# Nanobody mutations against an Alteromonadaceae thioredoxin-type protein

The target is a thiol-disulfide isomerase or thioredoxin from Alteromonadaceae. Its site combines short helical stretches with neighboring strands and loops. All structures and binding effects described here are predicted by computation, not measured in a laboratory.

Target sequence: MRHFSRITRKLCLPVLIVTTLLTQGVMAKQPAPDLLLTTATGQHKLSDYQGQVVYLDFWASWCKPCQRSFPWMNAMQQKYAGRGFTVVAINVDTDRKLADQFLAMLPATFPVAFDPEGTAPALYKVPGMPTSYLIDHTGQLRLAHQGFHIQKQNQYEQEIVTLLEEMESSQ

Starting nanobody: EVQLVESGGGLVQPGGSLRLSCVGSGRSFSDYTMGWYRQAPGQEPEFLARIFRPGFTVYADSVKGRFTISRDLAKSTVYLQMDYLKPEDTAVYYCNALDARELRRAWGQGTQVTVSS

This is the structural model for those sequences.
């Protein structure tokens, strides 16, 4: 005679606590890909700015938020150039006349390079315009921004200041 | 290490002009980002101008349109042309070199500029 005991086994699975670290939009340090920069006056490399904190900005004449970022980038250039900061702006217009019209309305006080072939945004895997990168004084990518949000201007400036302070501490 | 020597300072009347020179020795001058700063007594140093390795130039708003940075790589010399000088331009002027590869700075000893009637 077999007695059937009616006990439903509750499956006690060990709770595996998987702690996922959410990356907070801060890039792991990696070398910024070097770029050939074709400017109105000649060619040079992005690596020629090593020793400066670099705000690398990808823009186009059809980019409405770029009309807001340019005055801010000029202000940051003016405010922090003495501490070893520079903007480097990469234009991606295929028609140079459109870029020139934009710059006539919103002059840059910083280096502007022209990349109608789109080599630089492809190398950086730029998802849209504007996209910006902060590169520290050793040439490492530190931060990336997609878009330009007016409410975040203080945050953007503080990120520049943090890298400048880091450079000053290392010198 | 590059060594830097400034010259060309002096006494000048308001509205006058001076050209400062900064001569470097050592490694090739083309390997450096060069800058000009000034310091008046009791004030923090003020950035004036920079010329990057590729030749791009940046100016402080206080001197834009009056001061011009330039260089002669063959002479290992960077210049500051100062026009329309004002009494508030009175300071000790320093040049600075940054070796972008080694991330090291060098400073000159400075040259006095006095703008007075």
């Amino acid at each position: 005679m077999r007695h059937f005991s009616r006990i439903t086994r509750k499956l006690c699975l060990p709770v595996l606590i998987v702690t996922t670290l959410l990356t907070q939009g801060v890039m792991a340090k990696q070398p910024a890909p070097d770029l050939l920069l074709t400017t109105a006056t000649g060619q040079h490399k992005l690596s020629d700015y090593q020793g400066q904190v670099v705000y690398l900005d990808f823009w186009a004449s059809w980019c409405k938020p770029c009309q807001r970022s340019f005055p801010w980038m000029n202000a940051m250039q003016q405010k922090y150039a003495g501490r070893g900061f520079t903007v480097v702006a990469i234009n991606v217009d295929t028609d140079r006349k459109l870029a020139d019209q934009f710059l006539a309305m919103l002059p840059a006080t910083f280096p502007v390079a022209f990349d109608p072939e789109g080599t630089a945004p492809a190398l950086y895997k730029v998802p849209g315009m504007p996209t910006s990168y902060l590169i520290d004084h050793t040439g490492q990518l530190r931060l990336a921004h997609q878009g330009f949000h007016i409410q975040k201007q203080n945050q953007y400036e503080q990120e520049i200041v943090t890298l400048l302070e880091e450079m000053e501490s290392s010198q | 290490e590059v060594q830097l020597v400034e010259s060309g300072g002096g006494l000048v009347q308001p509205g006058g002009s001076l050209r400062l020179s900064c001569v470097g020795s050592g490694r090739s001058f083309s390997d450096y980002t060069m800058g000009w700063y000034r310091q008046a007594p009791g004030q923090e140093p003020e950035f004036l101008a920079r010329i990057f390795r590729p030749g791009f130039t940046v100016y402080a708003d206080s001197v834009k349109g009056r001061f011009t940075i330039s260089r002669d790589l063959a002479k290992s010399t960077v210049y500051l042309q100062m026009d329309y000088l004002k009494p508030e331009d009175t300071a000790v002027y320093y040049c600075n070199a940054l070796d972008a590869r080694e991330l090291r700075r060098a400073w000159g000893q400075g040259t006095q500029v006095t703008v007075s009637s």

Numbering runs sequentially along each chain, not by an antibody scheme. The site includes target H44, D48 to Q52, Q77 to G82, T86, T109 to P111, H137 and T138. Every mutation is made in the nanobody, and each candidate is compared with the running best, initially the starting sequence.

## 1. P54->S and V58->I

In CDR2, P54 rests against target H44 and D48, while V58 grazes target Q77, A81 and T109. The candidate ranks higher and becomes the running best. S54 retains only the H44 contact and I58 stays peripheral, so the contacts do not explain the gain.

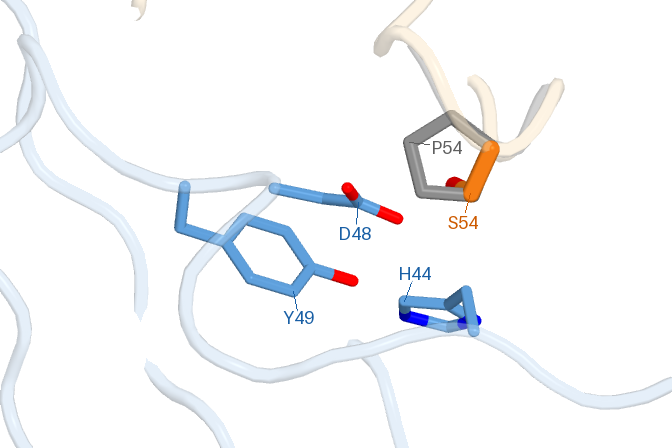
P54->S near target H44, D48 and Y49, with the old side chain gray, the new one orange and target residues blue. Here and below, any dashes link polar atoms that lie close in one sampled model; the discussion ignores those that don't recur across predictions.

## 2. R50->K, S54->P and F56->N

Within CDR2, R50 hydrogen-bonds to the target's A81 backbone, S54 touches its H44, and F56 lies against its F110 and P111. This set comes out ahead in the prediction and is carried forward.

K50 keeps the backbone bond and adds one to target Q52, P54 regains target D48, and N56 trades packing for a hydrogen bond to target Y49. Nanobody L103 also gains contact with target H137 and a backbone hydrogen bond to Q171. The added polar contacts may help, but no single mutation can be credited.

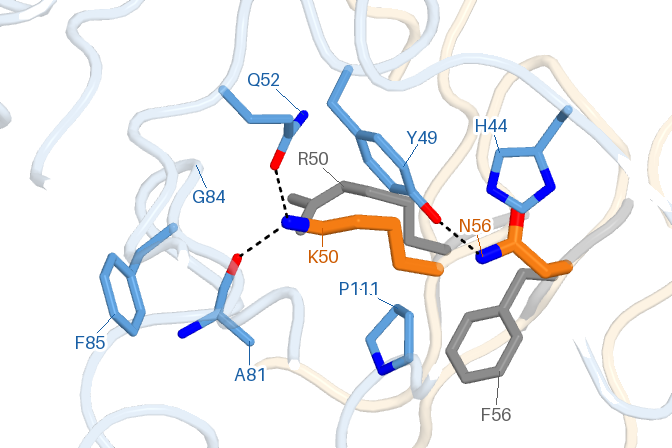
R50->K and F56->N among target residues including Y49, Q52, A81 and P111.

## 3. A100->V

A100 in CDR3 only brushes target Q50. The mutation is predicted to be very harmful and is dropped. No reliable binding arrangement emerges, so it is unclear why a modestly larger side chain fails in this background.

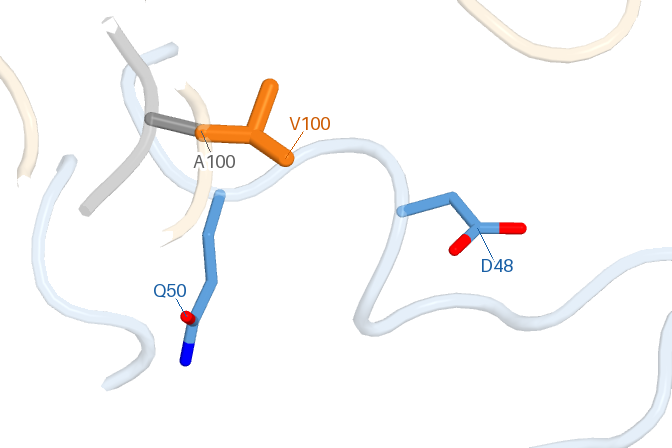
A100->V beside target D48 and Q50.

## 4. Y59->Q, L103->F and R105->N

Y59 in CDR2 skims target Q78. In CDR3, L103 contacts target H137 and makes the backbone bond to Q171, while R105 lightly meets target R83, G84 and Q171. The candidate ranks far lower and is discarded. Its placement is uncertain; a rigid ring may fit poorly at 103, though either other mutation could be responsible.

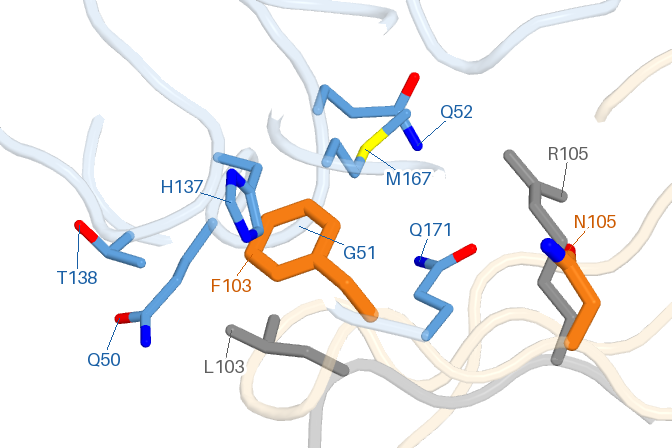
L103->F and R105->N overlaid on the earlier pose, near target H137, T138 and Q171.

## 5. K50->R

K50 hydrogen-bonds to target Q52 and the A81 backbone. Restoring arginine comes out far behind in the prediction, so lysine stays.

R50 keeps only the A81 bond, and the nanobody shifts: its F52 loses target T86 and its L103 loses the bond to target Q171. With asparagine at 56, the interface may depend on the extra anchor that lysine provides.

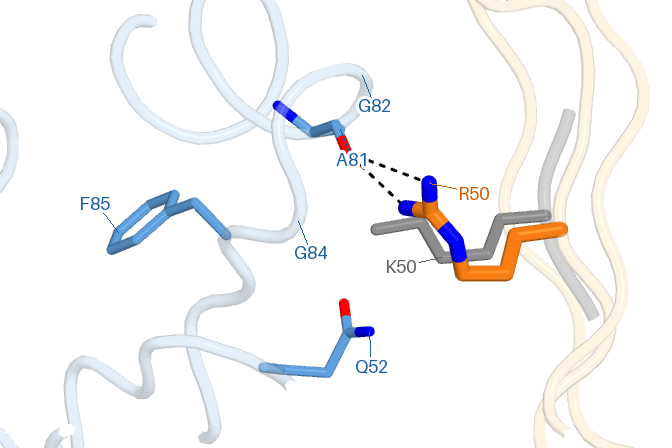
K50->R near target Q52, A81 and G82.

## 6. R53->Q, N56->H and I58->R

In CDR2, R53 forms a salt bridge with target D48, N56 bonds to target Y49, and I58 sits loosely near target A81 and T109 to P111. The combination ranks much lower and is not kept. The complex cannot be modelled reliably. Neutral glutamine cannot form a salt bridge, which is one plausible cause among the three changes.

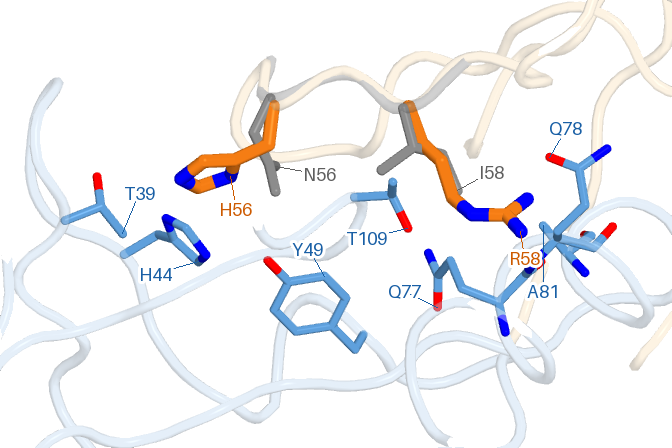
I58->R and N56->H overlaid on the earlier pose, near target Y49, Q77, A81 and T109.

## 7. R53->Q, I58->L and A100->M

R53 pairs with target D48, whereas I58 and A100 make only glancing contacts, near target A81 and Q50 respectively. Together the mutations are predicted to be very harmful, and the running best stands. No dependable pose results. Losing the charge at 53 is again a suspect, as is the added bulk at 100.

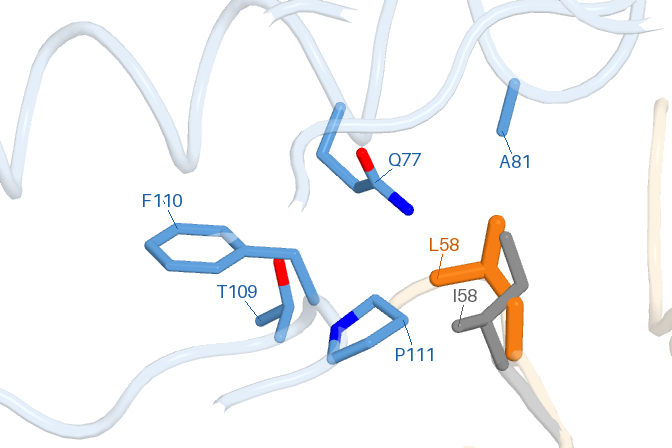
I58->L overlaid on the earlier pose, near target Q77, A81 and T109 to P111.

## 8. F52->L, R53->Y and L98->S

F52 in CDR2 nestles against target Y49, Q52 and T86, and R53 pairs with target D48. L98 in CDR3 covers target G51. This candidate falls far behind in the prediction and is set aside. Its binding mode is unresolved, perhaps because it removes a charge pair and shrinks two hydrophobic side chains at once.

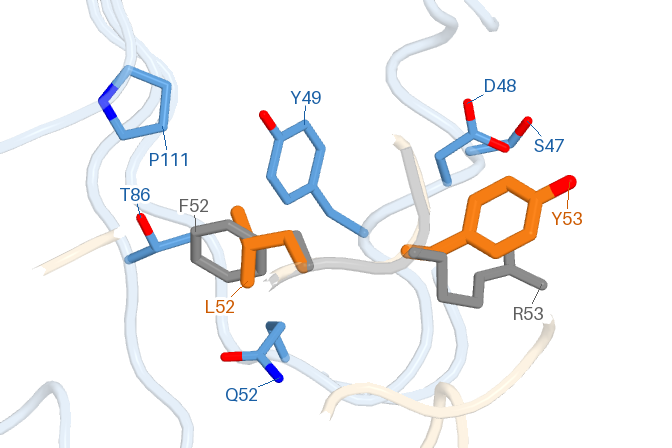
F52->L and R53->Y overlaid on the earlier pose, near target D48, Y49, Q52 and T86.

## 9. R53->K

R53 both lies against target D48 and forms the salt bridge with it. Lysine is predicted to be helpful and enters the running best. K53 preserves the salt bridge with less packing, suggesting that positive charge matters more here than arginine's broad guanidinium group. The contacts do not show why lysine does better.

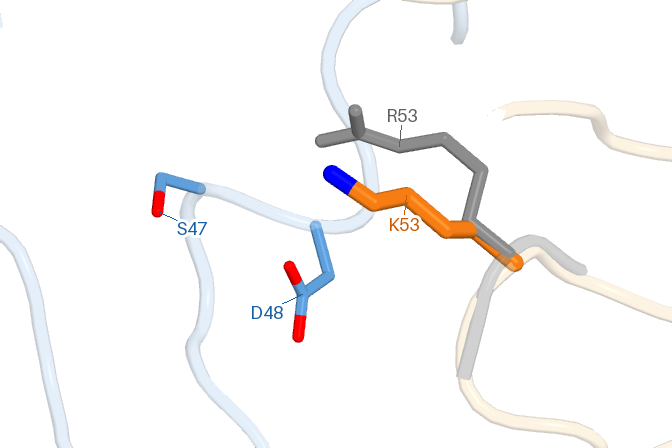
R53->K beside target S47 and D48.

## 10. P54->E, N56->S and Y59->L

P54 contacts target H44 and D48, N56 bonds to target Y49, and Y59 now has no stable partner. The candidate ranks far lower and is dropped, with no trustworthy pose. Glutamate could be repelled by target D48, and serine may be too short to reach Y49.

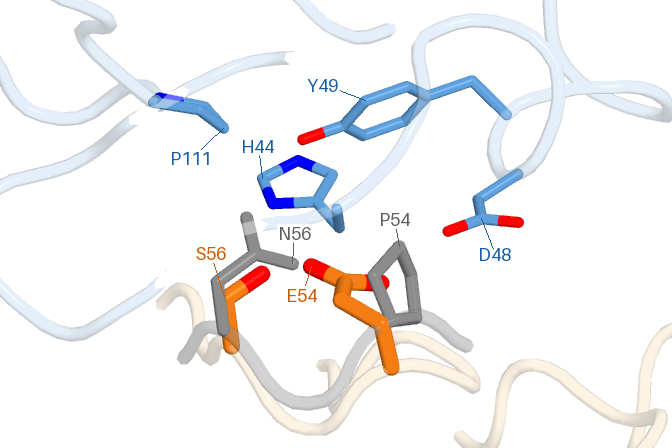
P54->E and N56->S near target H44, D48, Y49 and P111.

## 11. T33->W, F52->I and A100->N

T33 in CDR1 grazes target Q52, F52 sits against target Y49, Q52 and T86, and A100 brushes target Q50. These mutations come out far behind in the prediction and are not retained. The nanobody cannot be placed with confidence. Tryptophan may crowd Q52, while isoleucine lacks the flat face of the ring it replaces.

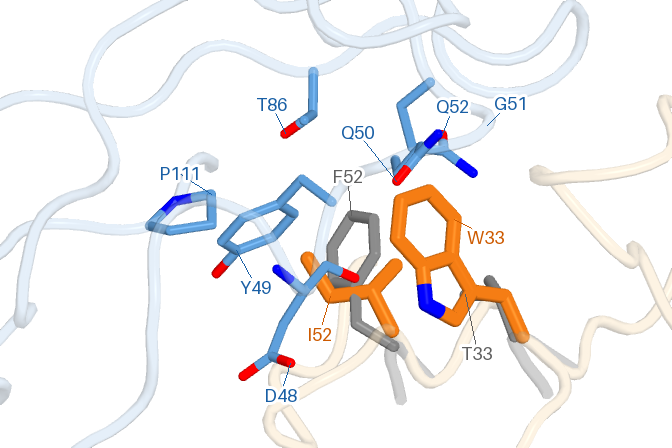
F52->I and T33->W overlaid on the earlier pose, near target Y49, Q52 and T86.

## 12. K50->R, N56->F and A100->V

K50 bonds to target Q52 and A81, N56 bonds to target Y49, and A100 lies just within reach of target Q50. The candidate ranks higher and becomes the running best.

R50 keeps only the A81 backbone bond, but F56 now lies across target T109, F110 and P111, and V100 meets target D48 and Q50. Nanobody K53, P54 and L103 gain packing against target D48, Y49 and T138, respectively.

K50->R and A100->V each ranked far lower alone, so their effects depend on context. The ring at 56 may steady a pose that accommodates both, although the background now also contains K53.

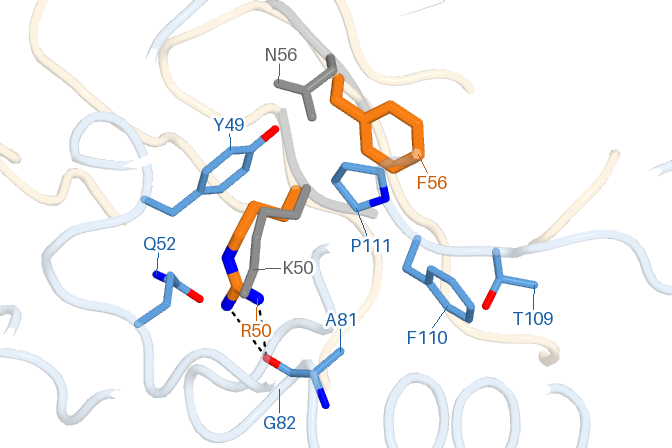
N56->F and K50->R near target Q52, A81 and T109 to P111.

## 13. L98->Q, L103->Y and R105->M

In CDR3, L98 covers target G51, L103 contacts target Q50 and T138, and R105 skims target G51, M167 and Q171. The set is predicted to be very harmful and is discarded.

Q98 adds a hydrogen bond to the G51 backbone. Y103 meets target G51, H137 and T138 and makes a backbone bond to Q171, while M105 only grazes Q171. Nanobody F56 loses target T109. The new bonds may not repay the cost of burying polar groups where leucines sat.

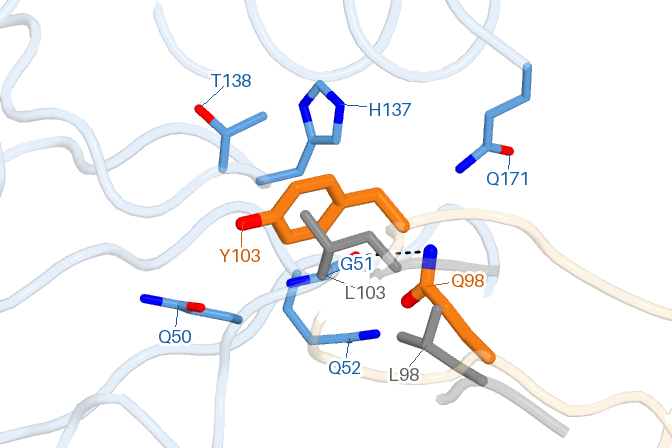
L103->Y and L98->Q near target G51, H137, T138 and Q171.

## 14. M34->F, F52->L and V100->G

M34 in CDR1 has no lasting target contact. F52 touches target Y49, Q52 and T86, and V100 touches target D48 and Q50. The candidate ranks lower and is not adopted.

F34 remains out of contact, L52 retains only Y49, and G100 swaps packing for a backbone hydrogen bond to Q50, which nanobody L103 no longer touches. Gains elsewhere, including a bond from R50 to target Q52, apparently do not offset the smaller side chains.

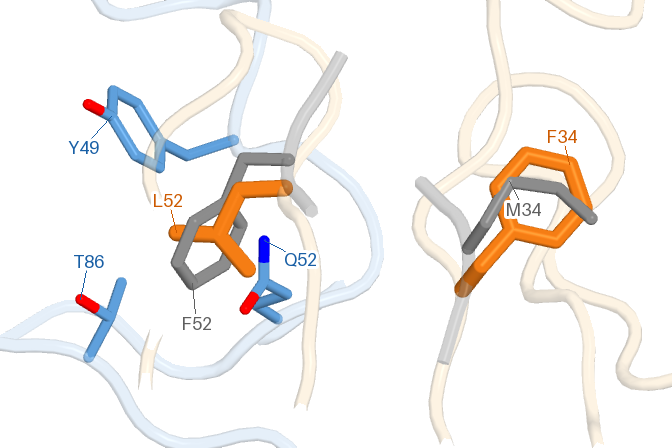
F52->L and M34->F, shown with target Y49, Q52 and T86.

## 15. P54->S, I58->S and V100->A

P54 rests against target H44, D48 and Y49, I58 grazes target Q77, A81 and T109, and V100 contacts target D48 and Q50. This combination comes out far behind in the prediction, leaving the running best unchanged.

All three replacements make only faint contact, and the pose moves. Despite some new contacts, nanobody Y37, F47 and R50 lose interactions with target G82 and A81. Serine at 54 was tolerated in candidate 1, so the cause may be the combined loss of hydrophobic surface.

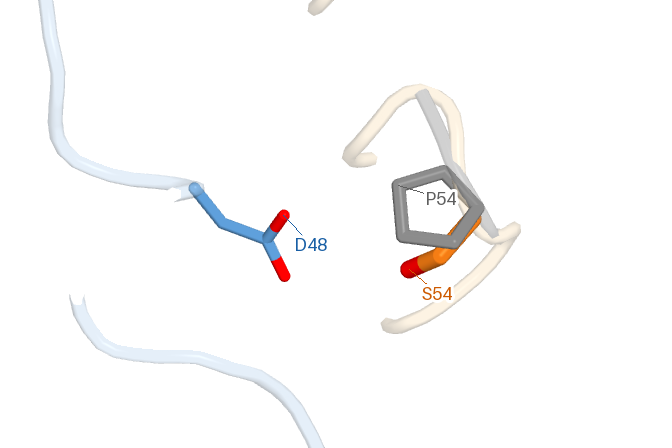
P54->S near target D48, with the old binder overlaid on the new pose.

## The final design and what the target favors

Candidate 12 is the best overall. It ranks far higher than the start and has a confidently predicted interface. Its net mutations are R53->K, V58->I and A100->V.

Final nanobody: EVQLVESGGGLVQPGGSLRLSCVGSGRSFSDYTMGWYRQAPGQEPEFLARIFKPGFTIYADSVKGRFTISRDLAKSTVYLQMDYLKPEDTAVYYCNALDVRELRRAWGQGTQVTVSS

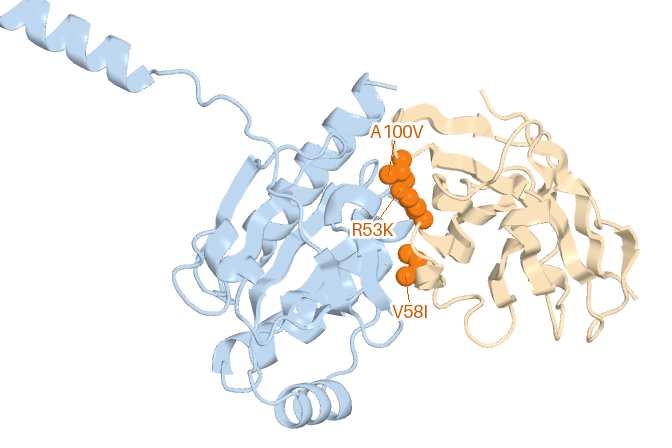
The final complex, with the target pale blue, the nanobody pale orange and side chains that differ from the start as orange spheres.

The predictions favor an interface centered on CDR2: a positive charge at 53, preferably lysine, facing target D48; phenylalanine at 52 against target Y49, Q52 and T86; and proline at 54 beside target H44. Positions 50, 56 and 100 are best chosen together. Arginine at 50 bonding to the target's A81 backbone, phenylalanine at 56 on target T109 to P111, and valine at 100 against target D48 and Q50 make the best-ranked set.

Leucines at 98 and 103 supply aliphatic contacts with target G51, Q50 and T138. Framework Y37, F47 and D61 hold target G82, A81 and Q78 in the model, but were never varied.

The predictions disfavor losing the charge at 53, removing the ring at 52, placing an acid at 54 or an aromatic at 103, and trimming several hydrophobic contacts together. These cautions all come from combined mutations, so the individual contributions remain uncertain.